# Edits to a minibinder against an AbiEii/AbiGii toxin family nucleotidyl transferase

The target was an archaeal nucleotidyl transferase AbiEii/AbiGii toxin family protein.

Target sequence: MVKFKILDNKLTINKSITKLDQFALDVIGIIKKYTKYVIISGYVSIFFGRARATEDIDMFISEFPYEQFTKMYDEFVEKGFEFTIDNPNDLYFEYLLNKTPINIWRKGFPLLRMEIKLSRKPSQNQVLLNPIRIQLNEKEILFADIESQIAYKRYIAKSEKDLEDARHLEIVFEDIDKEKIKYFKRIFEKEL

Starting binder sequence: MKMTPRMRRLFRIFRRLYRKFRRLYRKIESDDDDDNDDDREELISLFYKLIILALEIIKAMKQ

In silico complex, binder last:
Amino acid sequence: MVKFKILDNKLTINKSITKLDQFALDVIGIIKKYTKYVIISGYVSIFFGRARATEDIDMFISEFPYEQFTKMYDEFVEKGFEFTIDNPNDLYFEYLLNKTPINIWRKGFPLLRMEIKLSRKPSQNQVLLNPIRIQLNEKEILFADIESQIAYKRYIAKSEKDLEDARHLEIVFEDIDKEKIKYFKRIFEKEL
Amino acid sequence: MKMTPRMRRLFRIFRRLYRKFRRLYRKIESDDDDDNDDDREELISLFYKLIILALEIIKAMKQ
């Protein structure tokens, strides 16, 4: 059985790059120039071997100035990506700042999307500021803390898919910290 | 179910996108020109943007 071990919030993985991986790396390559990010939710489980499909990849970002957001928007468009709407003002003010995720996809391929949300709650900020650094071949991906994802899936989201994802993460990682899971459970429950 | 201010804004955005889609559809429909591949590609793009926006609105309604 293959098990992953995180040392000093870092993990090196050599694997074949999937279509999902390449899409995530492409979007991250732009977003990281403008703001802090962290990958969350289902793609975390799939990256570590959960055998299921997904239509989207999720991330939290830090809030950053509108002027910088328009530059990021322009870079995405220039590099062949689309947003749900072609108006960066509405994306920033009506979506991002208004608790509504924005979606990005590669033009012509809308069935694989990156869903981007602002980090707003203390738990989300903690995950964003303390990511796990995944060295994927020659590139880096920042993932949410594994115990936080387990706690969220088991105690907040709780769908059959979420519980299966959580079980998978508990199996494939060495040294899952159960006290850390309890800590995140408490924080998430307070934020309900 | 009462419409929140956020839901009203998203519906307004949806209407604007739909009008853009409709104008392009009518342009293609009224054009006797067989060389409008770029417009057809844009129409397809606007259509799936409408679908995705509808899903975003549905998610907002459930919150």
């Amino acid at each position: 059985m293959v098990k992953f071990k995180i040392l000093d919030n870092k993990l090196t993985i050599n694997k074949s790059i999937t279509k999902l991986d390449q899409f995530a790396l492409d979007v991250i390559g732009i977003i990281k120039k403008y703001t802090k990010y962290v990958i969350i939710s289902g793609y975390v489980s799939i990256f570590f071997g959960r055998a299921r499909a997904t239509e989207d990849i999720d991330m939290f970002i830090s809030e950053f100035p509108y002027e910088q957001f328009t530059k990021m928007y322009d870079e995405f468009v220039e590099k062949g990506f689309e947003f749900t709407i072609d108006n960066p003002n509405d994306l920033y003010f009506e979506y991002l700042l208004n608790k509504t995720p924005i979606n990005i996809w590669r033009k012509g391929f809308p069935l694989l999307r990156m869903e981007i949300k602002l980090s707003r709650k203390p738990s989300q900020n903690q995950v964003l500021l303390n990511p796990i650094r995944i060295q994927l071949n020659e590139k880096e991906i920042l993932f949410a803390d594994i115990e936080s994802q387990i706690a969220y899936k088991r105690y907040i989201a709780k769908s059959e898919k979420d519980l299966e994802d959580a079980r998978h993460l508990e199996i494939v990682f060495e040294d899952i910290d159960k006290e850390k899971i309890k800590y995140f459970k408490r924080i998430f429950e307070k934020e309900l | 179910m009462k419409m929140t201010p956020r839901m009203r804004r998203l519906f307004r955005i949806f209407r604007r996108l739909y009008r853009k889609f409709r104008r392009l559809y009518r342009k293609i429909e009224s054009d006797d020109d067989d060389d409008n591949d770029d417009d057809r590609e844009e129409l397809i793009s606007l259509f799936y943007k409408l679908i995705i926006l509808a899903l975003e609105i549905i998610k907002a309604m459930k919150q």

Structures and binding changes alike were computed, by a model that scores predicted interfaces, and none was measured.

## p.Lys49Arg + p.Ile52Val

Relative to the parent sequence, here the starting binder, p.Lys49Arg + p.Ile52Val was predicted to favor complex formation with the target. Both positions lie on the binder's second helix. Lys49 had paired with target Glu82 and Asp86 and lain against Trp105. Arg49 kept those contacts and added a hydrogen bond to the backbone of target Phe83. Val52 stayed against target Trp105 and Arg113, as Ile52 had. The extra hydrogen-bonding capacity of arginine may have helped, though the two edits were not separated. Both were carried forward.

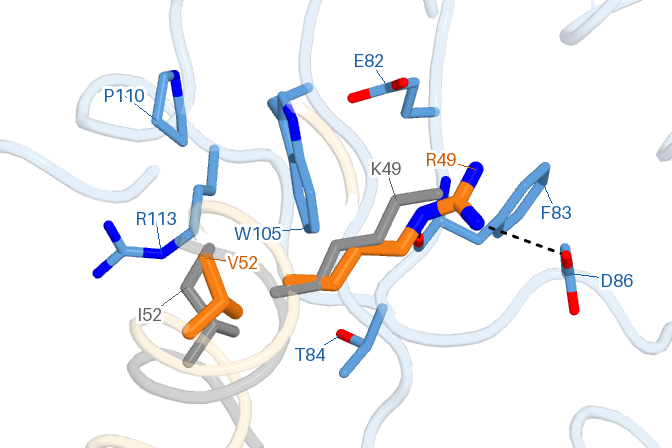
Close-up of p.Lys49Arg + p.Ile52Val with target residues Glu82, Phe83, Thr84, Asp86, Trp105, Pro110 and Arg113; the old side chains are gray, the new ones orange and the target's residues blue. Dashes in these pictures mark polar contacts in a single prediction; the text goes by what most predictions agree on, which may be fewer bonds.

## p.Leu53Ile

If the binder was edited by p.Leu53Ile, it was predicted to bind the target far less strongly. Leu53, on the second helix, had rested against target Thr84. For the mutant, the model found no arrangement of the complex it could trust, so no new contacts can be described. Isoleucine is as greasy as leucine but branches closer to the backbone, so the shape of the side chain, rather than its polarity, may be what mattered. The parent sequence was kept.

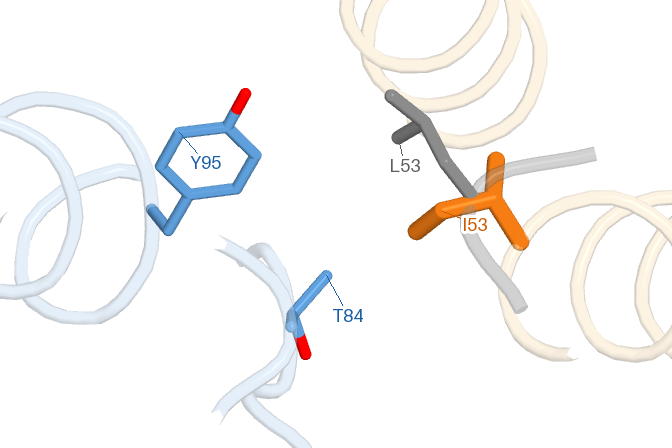
Close-up of p.Leu53Ile with target residues Thr84 and Tyr95.

## p.Arg9Lys + p.Lys59Arg

The model suggested that p.Arg9Lys + p.Lys59Arg left affinity for the target much lower than before. In the parent sequence, Arg9 on the first helix hydrogen-bonded to the backbone of target Glu94 and Asn98 and to Thr100. Lys59, near the end of the second helix, paired with target Glu115. The mutant gave no dependable complex. Both edits preserved positive charge, but lysine has fewer hydrogen-bonding groups than arginine and may not have served all of Arg9's partners. The share of each edit is unknown, and neither was retained.

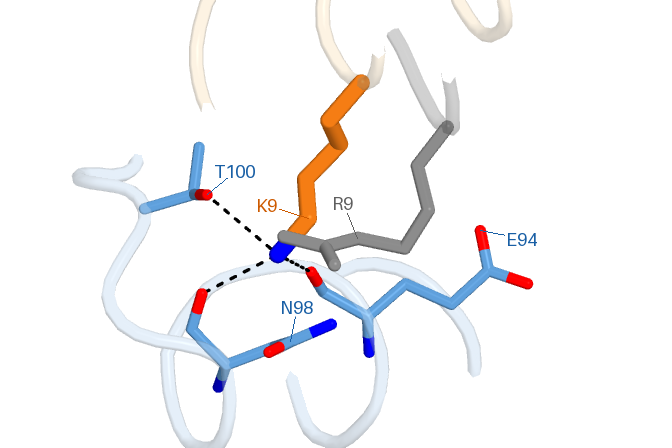
Close-up of p.Arg9Lys with target residues Glu94, Asn98 and Thr100.

## p.Glu56Asp

With p.Glu56Asp, the modelled complex seemed much more loosely bound. Glu56 sits on the second helix, where it had hydrogen-bonded to three target residues, Thr84, Tyr95 and Asn103, while also lying against Thr84. No reliable placement was predicted for the mutant. Aspartate carries the same negative charge on a shorter side chain, so the lost length may have put this set of partners out of reach. The parent sequence kept Glu56.

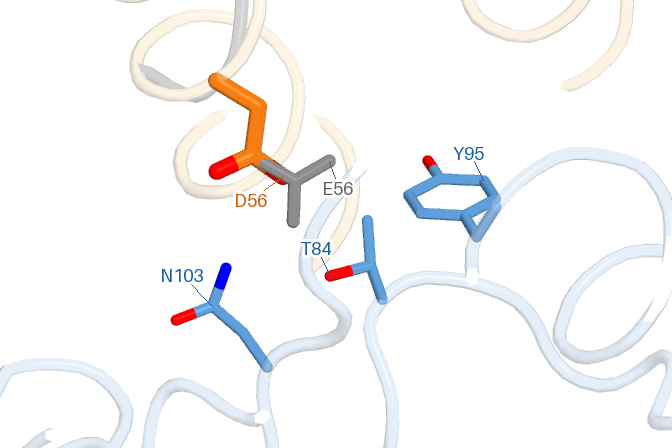
Close-up of p.Glu56Asp, laid onto the earlier design's pose, with target residues Thr84, Tyr95 and Asn103.

## p.Glu56Pro

With p.Glu56Pro in place, the target was predicted to be engaged far worse than by the parent sequence. The edit removed the carboxylate that had bonded to target Thr84, Tyr95 and Asn103, and the model could not settle on a binding arrangement. Proline also fits poorly within a helix, so the second helix itself may have been disturbed. The prediction does not distinguish that effect from the loss of the side chain's contacts. The edit was dropped.

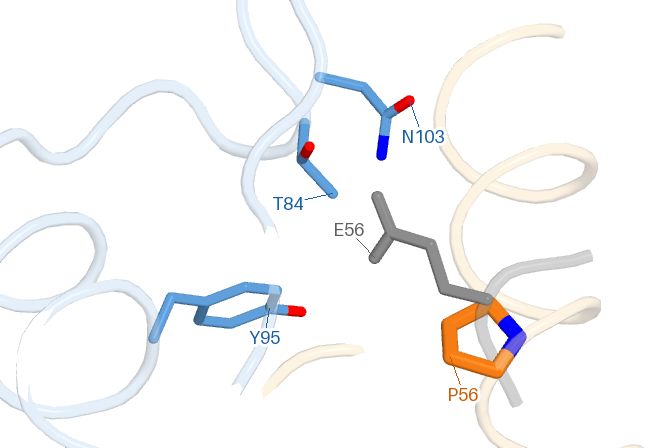
Close-up of p.Glu56Pro with target residues Thr84, Tyr95 and Asn103.

## p.Val52Phe

The binder bearing p.Val52Phe was predicted to underperform the parent sequence by a wide margin. Val52 had lain against target Trp105 and Arg113, a place that isoleucine had also occupied in the starting binder. With phenylalanine there, no trustworthy complex emerged. An aromatic ring can suit a neighbor such as tryptophan, but phenylalanine is much bulkier than valine, and the space here may be too small for it. Val52 remained in the parent sequence.

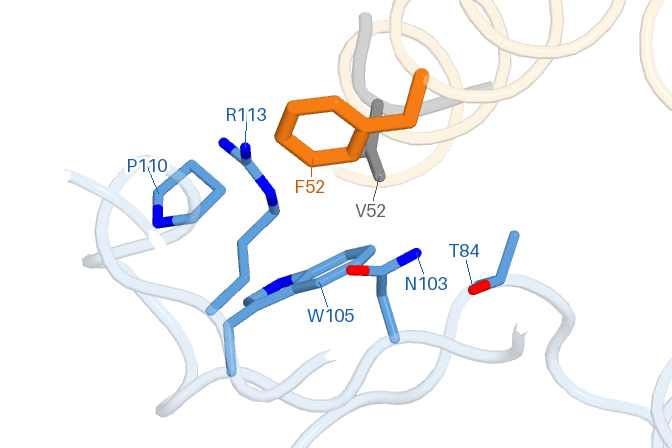
Close-up of p.Val52Phe with target residues Thr84, Asn103, Trp105, Pro110 and Arg113.

## p.Leu55Val + p.Glu56Ala

Relative to the parent sequence, p.Leu55Val + p.Glu56Ala was predicted to strongly disfavor complex formation with the target. Leu55 had only a marginal contact with target Arg113, whereas Glu56 had bonded to target Thr84, Tyr95 and Asn103. The pair yielded no credible interface. Alanine can neither carry charge nor hydrogen-bond through its side chain, which would remove all three of those bonds. This mutant alone could not show whether Leu55Val also did harm. Neither edit was carried forward.

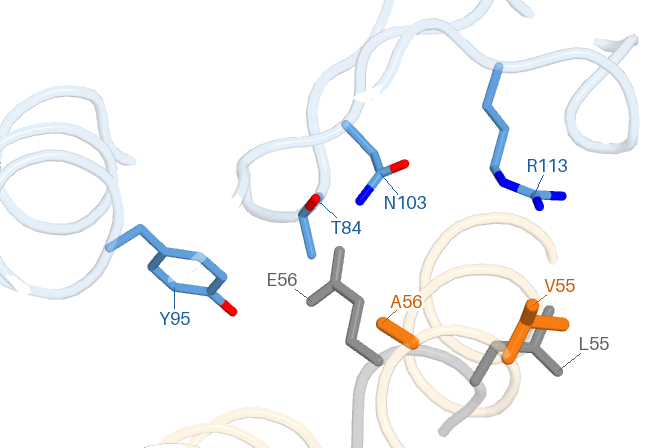
Close-up of p.Leu55Val + p.Glu56Ala with target residues Thr84, Tyr95, Asn103 and Arg113.

## p.Arg6Lys + p.Val52Phe

If the binder was edited by p.Arg6Lys + p.Val52Phe, it was predicted to bind the target far less strongly. Arg6, on the first helix, had hydrogen-bonded to the backbone of target Lys99 and lain against Thr100. Val52 had again rested on target Trp105 and Arg113. No firm complex was predicted. Phe52 had brought a similarly large loss by itself, so its bulk may account for this one too. The effect of Lys6 stayed hidden, and the parent sequence was unchanged.

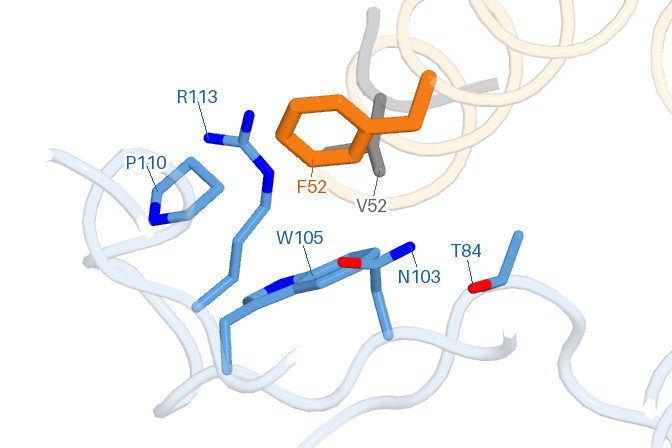
Close-up of p.Val52Phe with target residues Thr84, Asn103, Trp105, Pro110 and Arg113.

## p.Glu56Ala

The model suggested that p.Glu56Ala left affinity for the target much lower than before. Here the alanine was tested without Leu55Val, and again no convincing complex was found. Removing Glu56 was therefore enough for a large predicted loss. The likely reason is the missing polar group, which had served target Thr84, Tyr95 and Asn103 together. Whether Leu55Val adds anything to that loss remains open. Glu56 stayed in place.

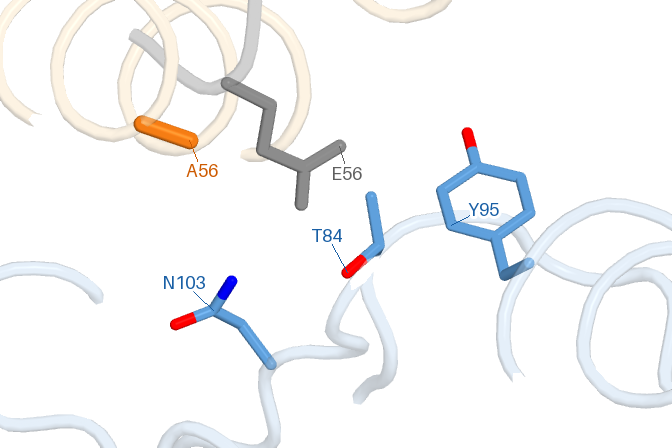
Close-up of p.Glu56Ala with target residues Thr84, Tyr95 and Asn103.

## p.Tyr48Phe + p.Leu53Tyr

With p.Tyr48Phe + p.Leu53Tyr, the modelled complex seemed much more loosely bound. Tyr48 had lain against target Gly108 and Pro110, and Leu53 against target Thr84. The mutant had no predicted pose worth interpreting. Phe48 removed only a hydroxyl group, while Tyr53 added considerable size and a polar group where even isoleucine had failed. The substitution at position 53 may thus be the more disruptive one, but the edits were not tested apart. Both were discarded.

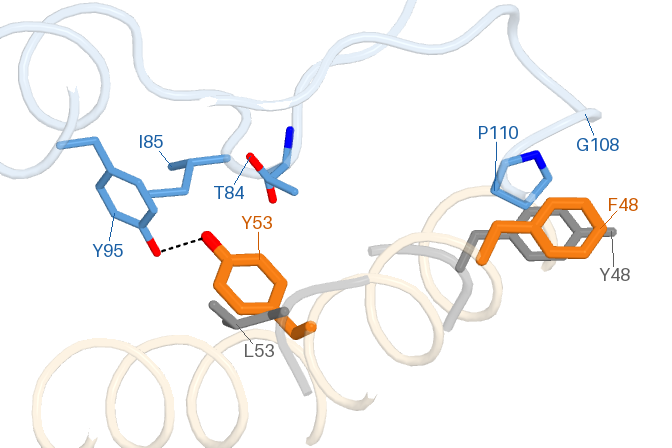
Close-up of p.Tyr48Phe + p.Leu53Tyr with target residues Thr84, Ile85, Tyr95, Gly108 and Pro110.

## p.Arg12Pro + p.Glu56Arg

With p.Arg12Pro + p.Glu56Arg in place, the target was predicted to be engaged far worse than by the parent sequence. Arg12, on the first helix, had paired with target Glu94, and Glu56 had held its bonds to target Thr84, Tyr95 and Asn103. The model offered no dependable complex. Arg56 reversed the charge at a position where a carboxylate had been bonding, which may have contributed. Pro12 removed a charged partner of Glu94 as well, so blame cannot be assigned. The parent sequence stood.

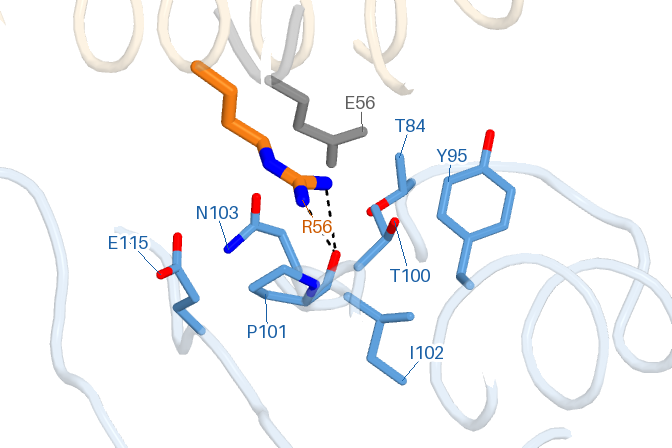
Close-up of p.Glu56Arg with target residues Thr84, Tyr95, Thr100, Pro101, Ile102, Asn103 and Glu115.

## p.Glu56Ser

The binder bearing p.Glu56Ser was predicted to underperform the parent sequence, by a clear but not extreme margin. This time the complex could be modelled. Ser56 kept a hydrogen bond to target Asn103 but lost those to Thr84 and Tyr95. Elsewhere, binder Leu10 came away from target Tyr95, and Lys20 no longer paired with target Asp86. Serine's small polar side chain may replace only part of what glutamate does. The contacts do not explain why it fared less badly than aspartate. The edit was not kept.

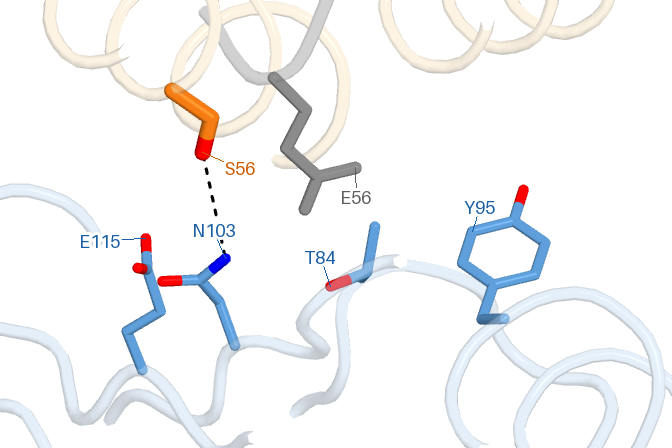
Close-up of p.Glu56Ser with target residues Thr84, Tyr95, Asn103 and Glu115.

## p.Arg9Gln + p.Ser45Asn

Relative to the parent sequence, p.Arg9Gln + p.Ser45Asn was predicted to strongly disfavor complex formation with the target. Arg9 had bonded to the backbone of target Glu94 and Asn98 and to Thr100. Ser45, at the start of the second helix, had hydrogen-bonded to target Glu82. No stable picture of the mutant complex was obtained. Glutamine is polar but uncharged, so it would lose arginine's attraction to acidic Glu94. Asn45 may have mattered too, and the pair was set aside.

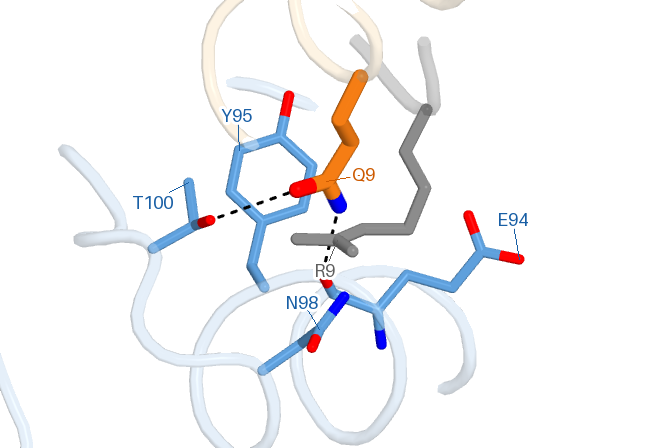
Close-up of p.Arg9Gln with target residues Glu94, Tyr95, Asn98 and Thr100.

## p.Arg6Lys + p.Lys20Arg

If the binder was edited by p.Arg6Lys + p.Lys20Arg, it was predicted to bind the target more strongly. Both positions are on the first helix. Lys6 reproduced Arg6's hydrogen bond to the backbone of target Lys99 and its contact with Thr100. Arg20 kept the salt bridge that Lys20 had made with target Asp86. Each exchange preserved positive charge, which fits the preserved contacts, but those contacts do not explain the gain. Both edits joined the parent sequence.

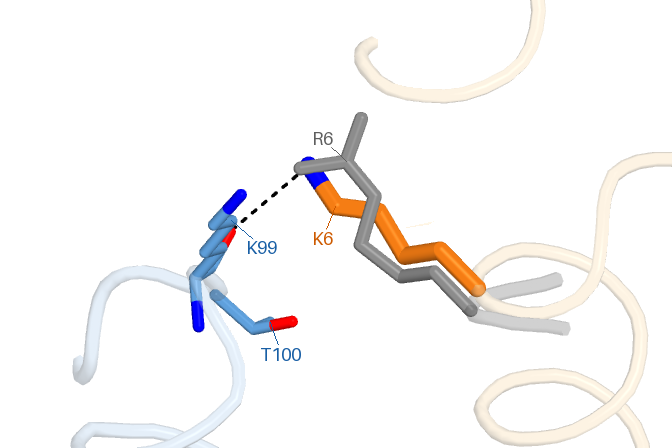
Close-up of p.Arg6Lys with target residues Lys99 and Thr100.

## p.Tyr48Thr + p.Glu56Asn

The model suggested that p.Tyr48Thr + p.Glu56Asn left affinity for the target lower than before. Thr48 still touched target Pro110 and reached Trp105, but lost Gly108. Asn56 kept only the hydrogen bond to target Asn103, as Ser56 had. Binder Glu41 gained a salt bridge with target Lys107, while Leu10 lost its contact with target Tyr95. The uncharged Asn56 may be a partial substitute for glutamate, although Thr48 also gave up an aromatic ring. Neither edit was adopted.

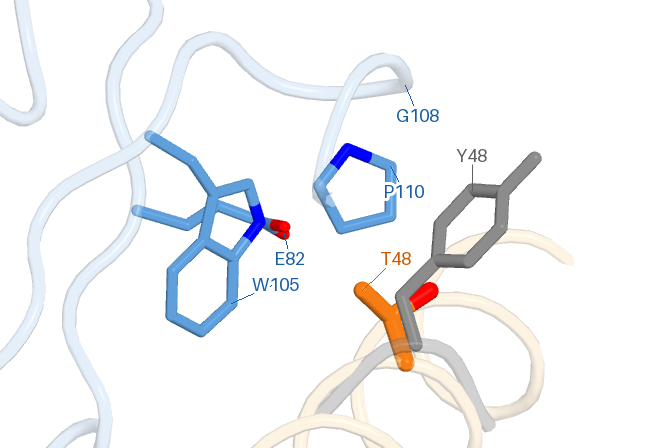
Close-up of p.Tyr48Thr with target residues Glu82, Trp105, Gly108 and Pro110.

## p.Arg20Ile + p.Lys59Arg

With p.Arg20Ile + p.Lys59Arg, the modelled complex seemed much more loosely bound. Arg20 had paired with target Asp86, and Lys59 with target Asp56 and Glu115. The mutant produced no complex the model could support. Isoleucine has no charge with which to answer Asp86, a plausible source of the loss. Arg59 kept its charge, yet its own effect cannot be read from this pair. The parent sequence retained Arg20 and Lys59.

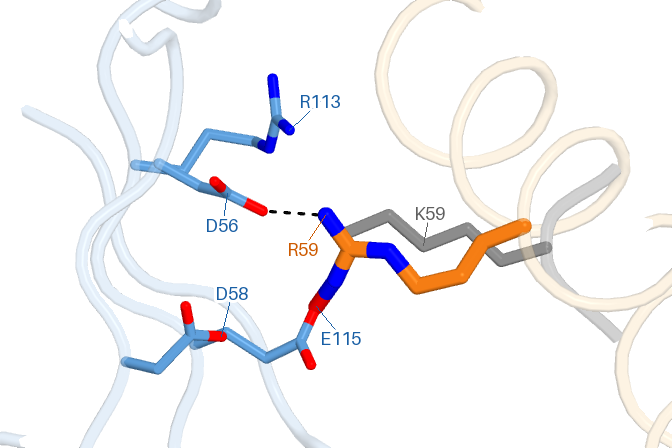
Close-up of p.Lys59Arg with target residues Asp56, Asp58, Arg113 and Glu115.

## p.Ile13Phe

With p.Ile13Phe in place, the target was predicted to be engaged far better than by the parent sequence. Ile13, on the first helix, had rested on target Ile85 alone. Phe13 kept that neighbor and also lay against target Asp90, Glu94 and Tyr95. Binder Glu56 gained a contact with Tyr95 as well. The larger, aromatic side chain probably covers more of this surface, including the ring of Tyr95. As a single edit, it can be credited with the predicted gain, and it was carried forward.

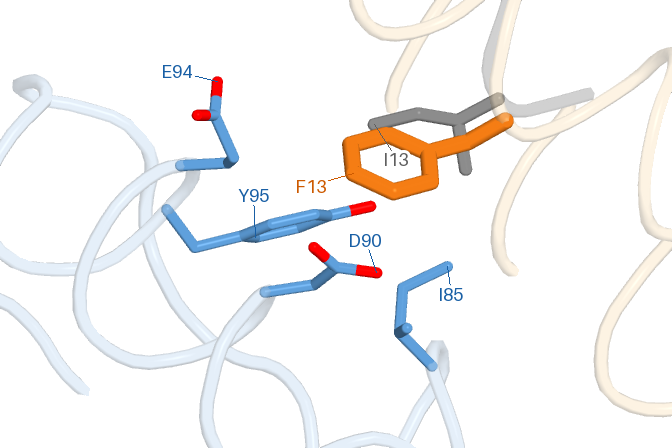
Close-up of p.Ile13Phe with target residues Ile85, Asp90, Glu94 and Tyr95.

## p.Lys6Tyr + p.Leu10Asp

The binder bearing p.Lys6Tyr + p.Leu10Asp was predicted to underperform the parent sequence. Tyr6 lay against target Asn98 but lost Lys6's hydrogen bond to the backbone of Lys99. Asp10 exchanged Leu10's greasy contact with target Tyr95 for a hydrogen bond. Nearby, binder Arg9 lost its salt bridge with target Glu94, though binder Arg12 gained one. Placing acidic Asp10 close to Glu94 may have been unfavorable, but the two edits were not separated. Neither was retained.

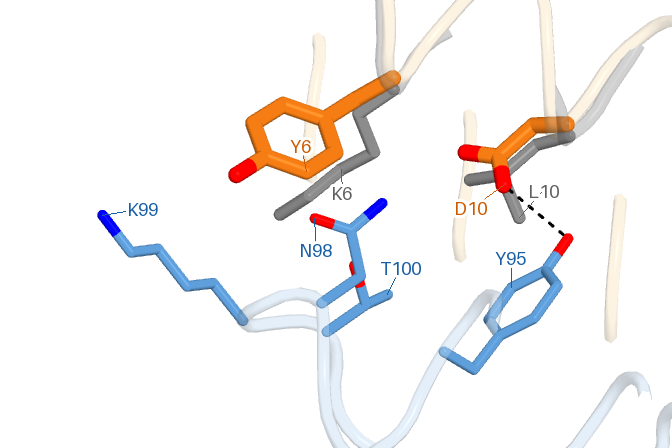
Close-up of p.Lys6Tyr + p.Leu10Asp with target residues Tyr95, Asn98, Lys99 and Thr100.

## The final design

The best predicted design was the parent sequence carrying p.Arg6Lys, p.Ile13Phe, p.Lys20Arg, p.Lys49Arg and p.Ile52Val. Its computed binding was far better than that of the starting binder.

Final binder sequence: MKMTPKMRRLFRFFRRLYRRFRRLYRKIESDDDDDNDDDREELISLFYRLIVLALEIIKAMKQ

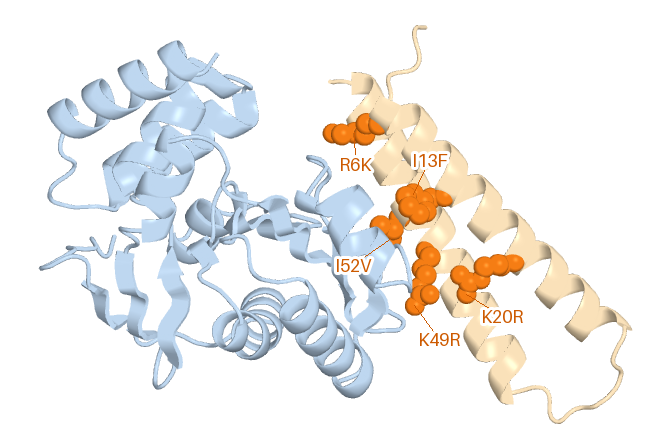
The whole final complex, with the target pale blue, the binder pale orange and the side chains that differ from the start shown as orange spheres.

## What this target wants from a binder

The predictions favor two helices that combine greasy contacts with well-placed charge. On the first, position 13 favors a large aromatic side chain against target Ile85 and Tyr95. Leucine at position 10 also faces Tyr95; aspartate there lost, though only alongside Tyr6. Positions 6 and 20 accept lysine or arginine, near the Lys99 backbone and Asp86 respectively. Arginine is the safest choice at position 9, since lysine and glutamine both lost heavily, each with a second edit present.

On the second helix, Glu56 is the clearest requirement. Every replacement lost, and aspartate, alanine, proline and serine did so alone. Position 49 favors a long, basic side chain facing target Glu82 and Asp86. Position 52 suits valine or isoleucine but not phenylalanine, and position 53 favors leucine over isoleucine. Tyr48, Ser45 and Lys59 are best kept, with less certainty, because their replacements were tested only in combination.

The predictions advise against bulk at position 52, a shortened or uncharged side chain at position 56, and the loss of positive charge opposite the target's acidic residues. Preserving charge alone is not enough, as Glu56Asp showed.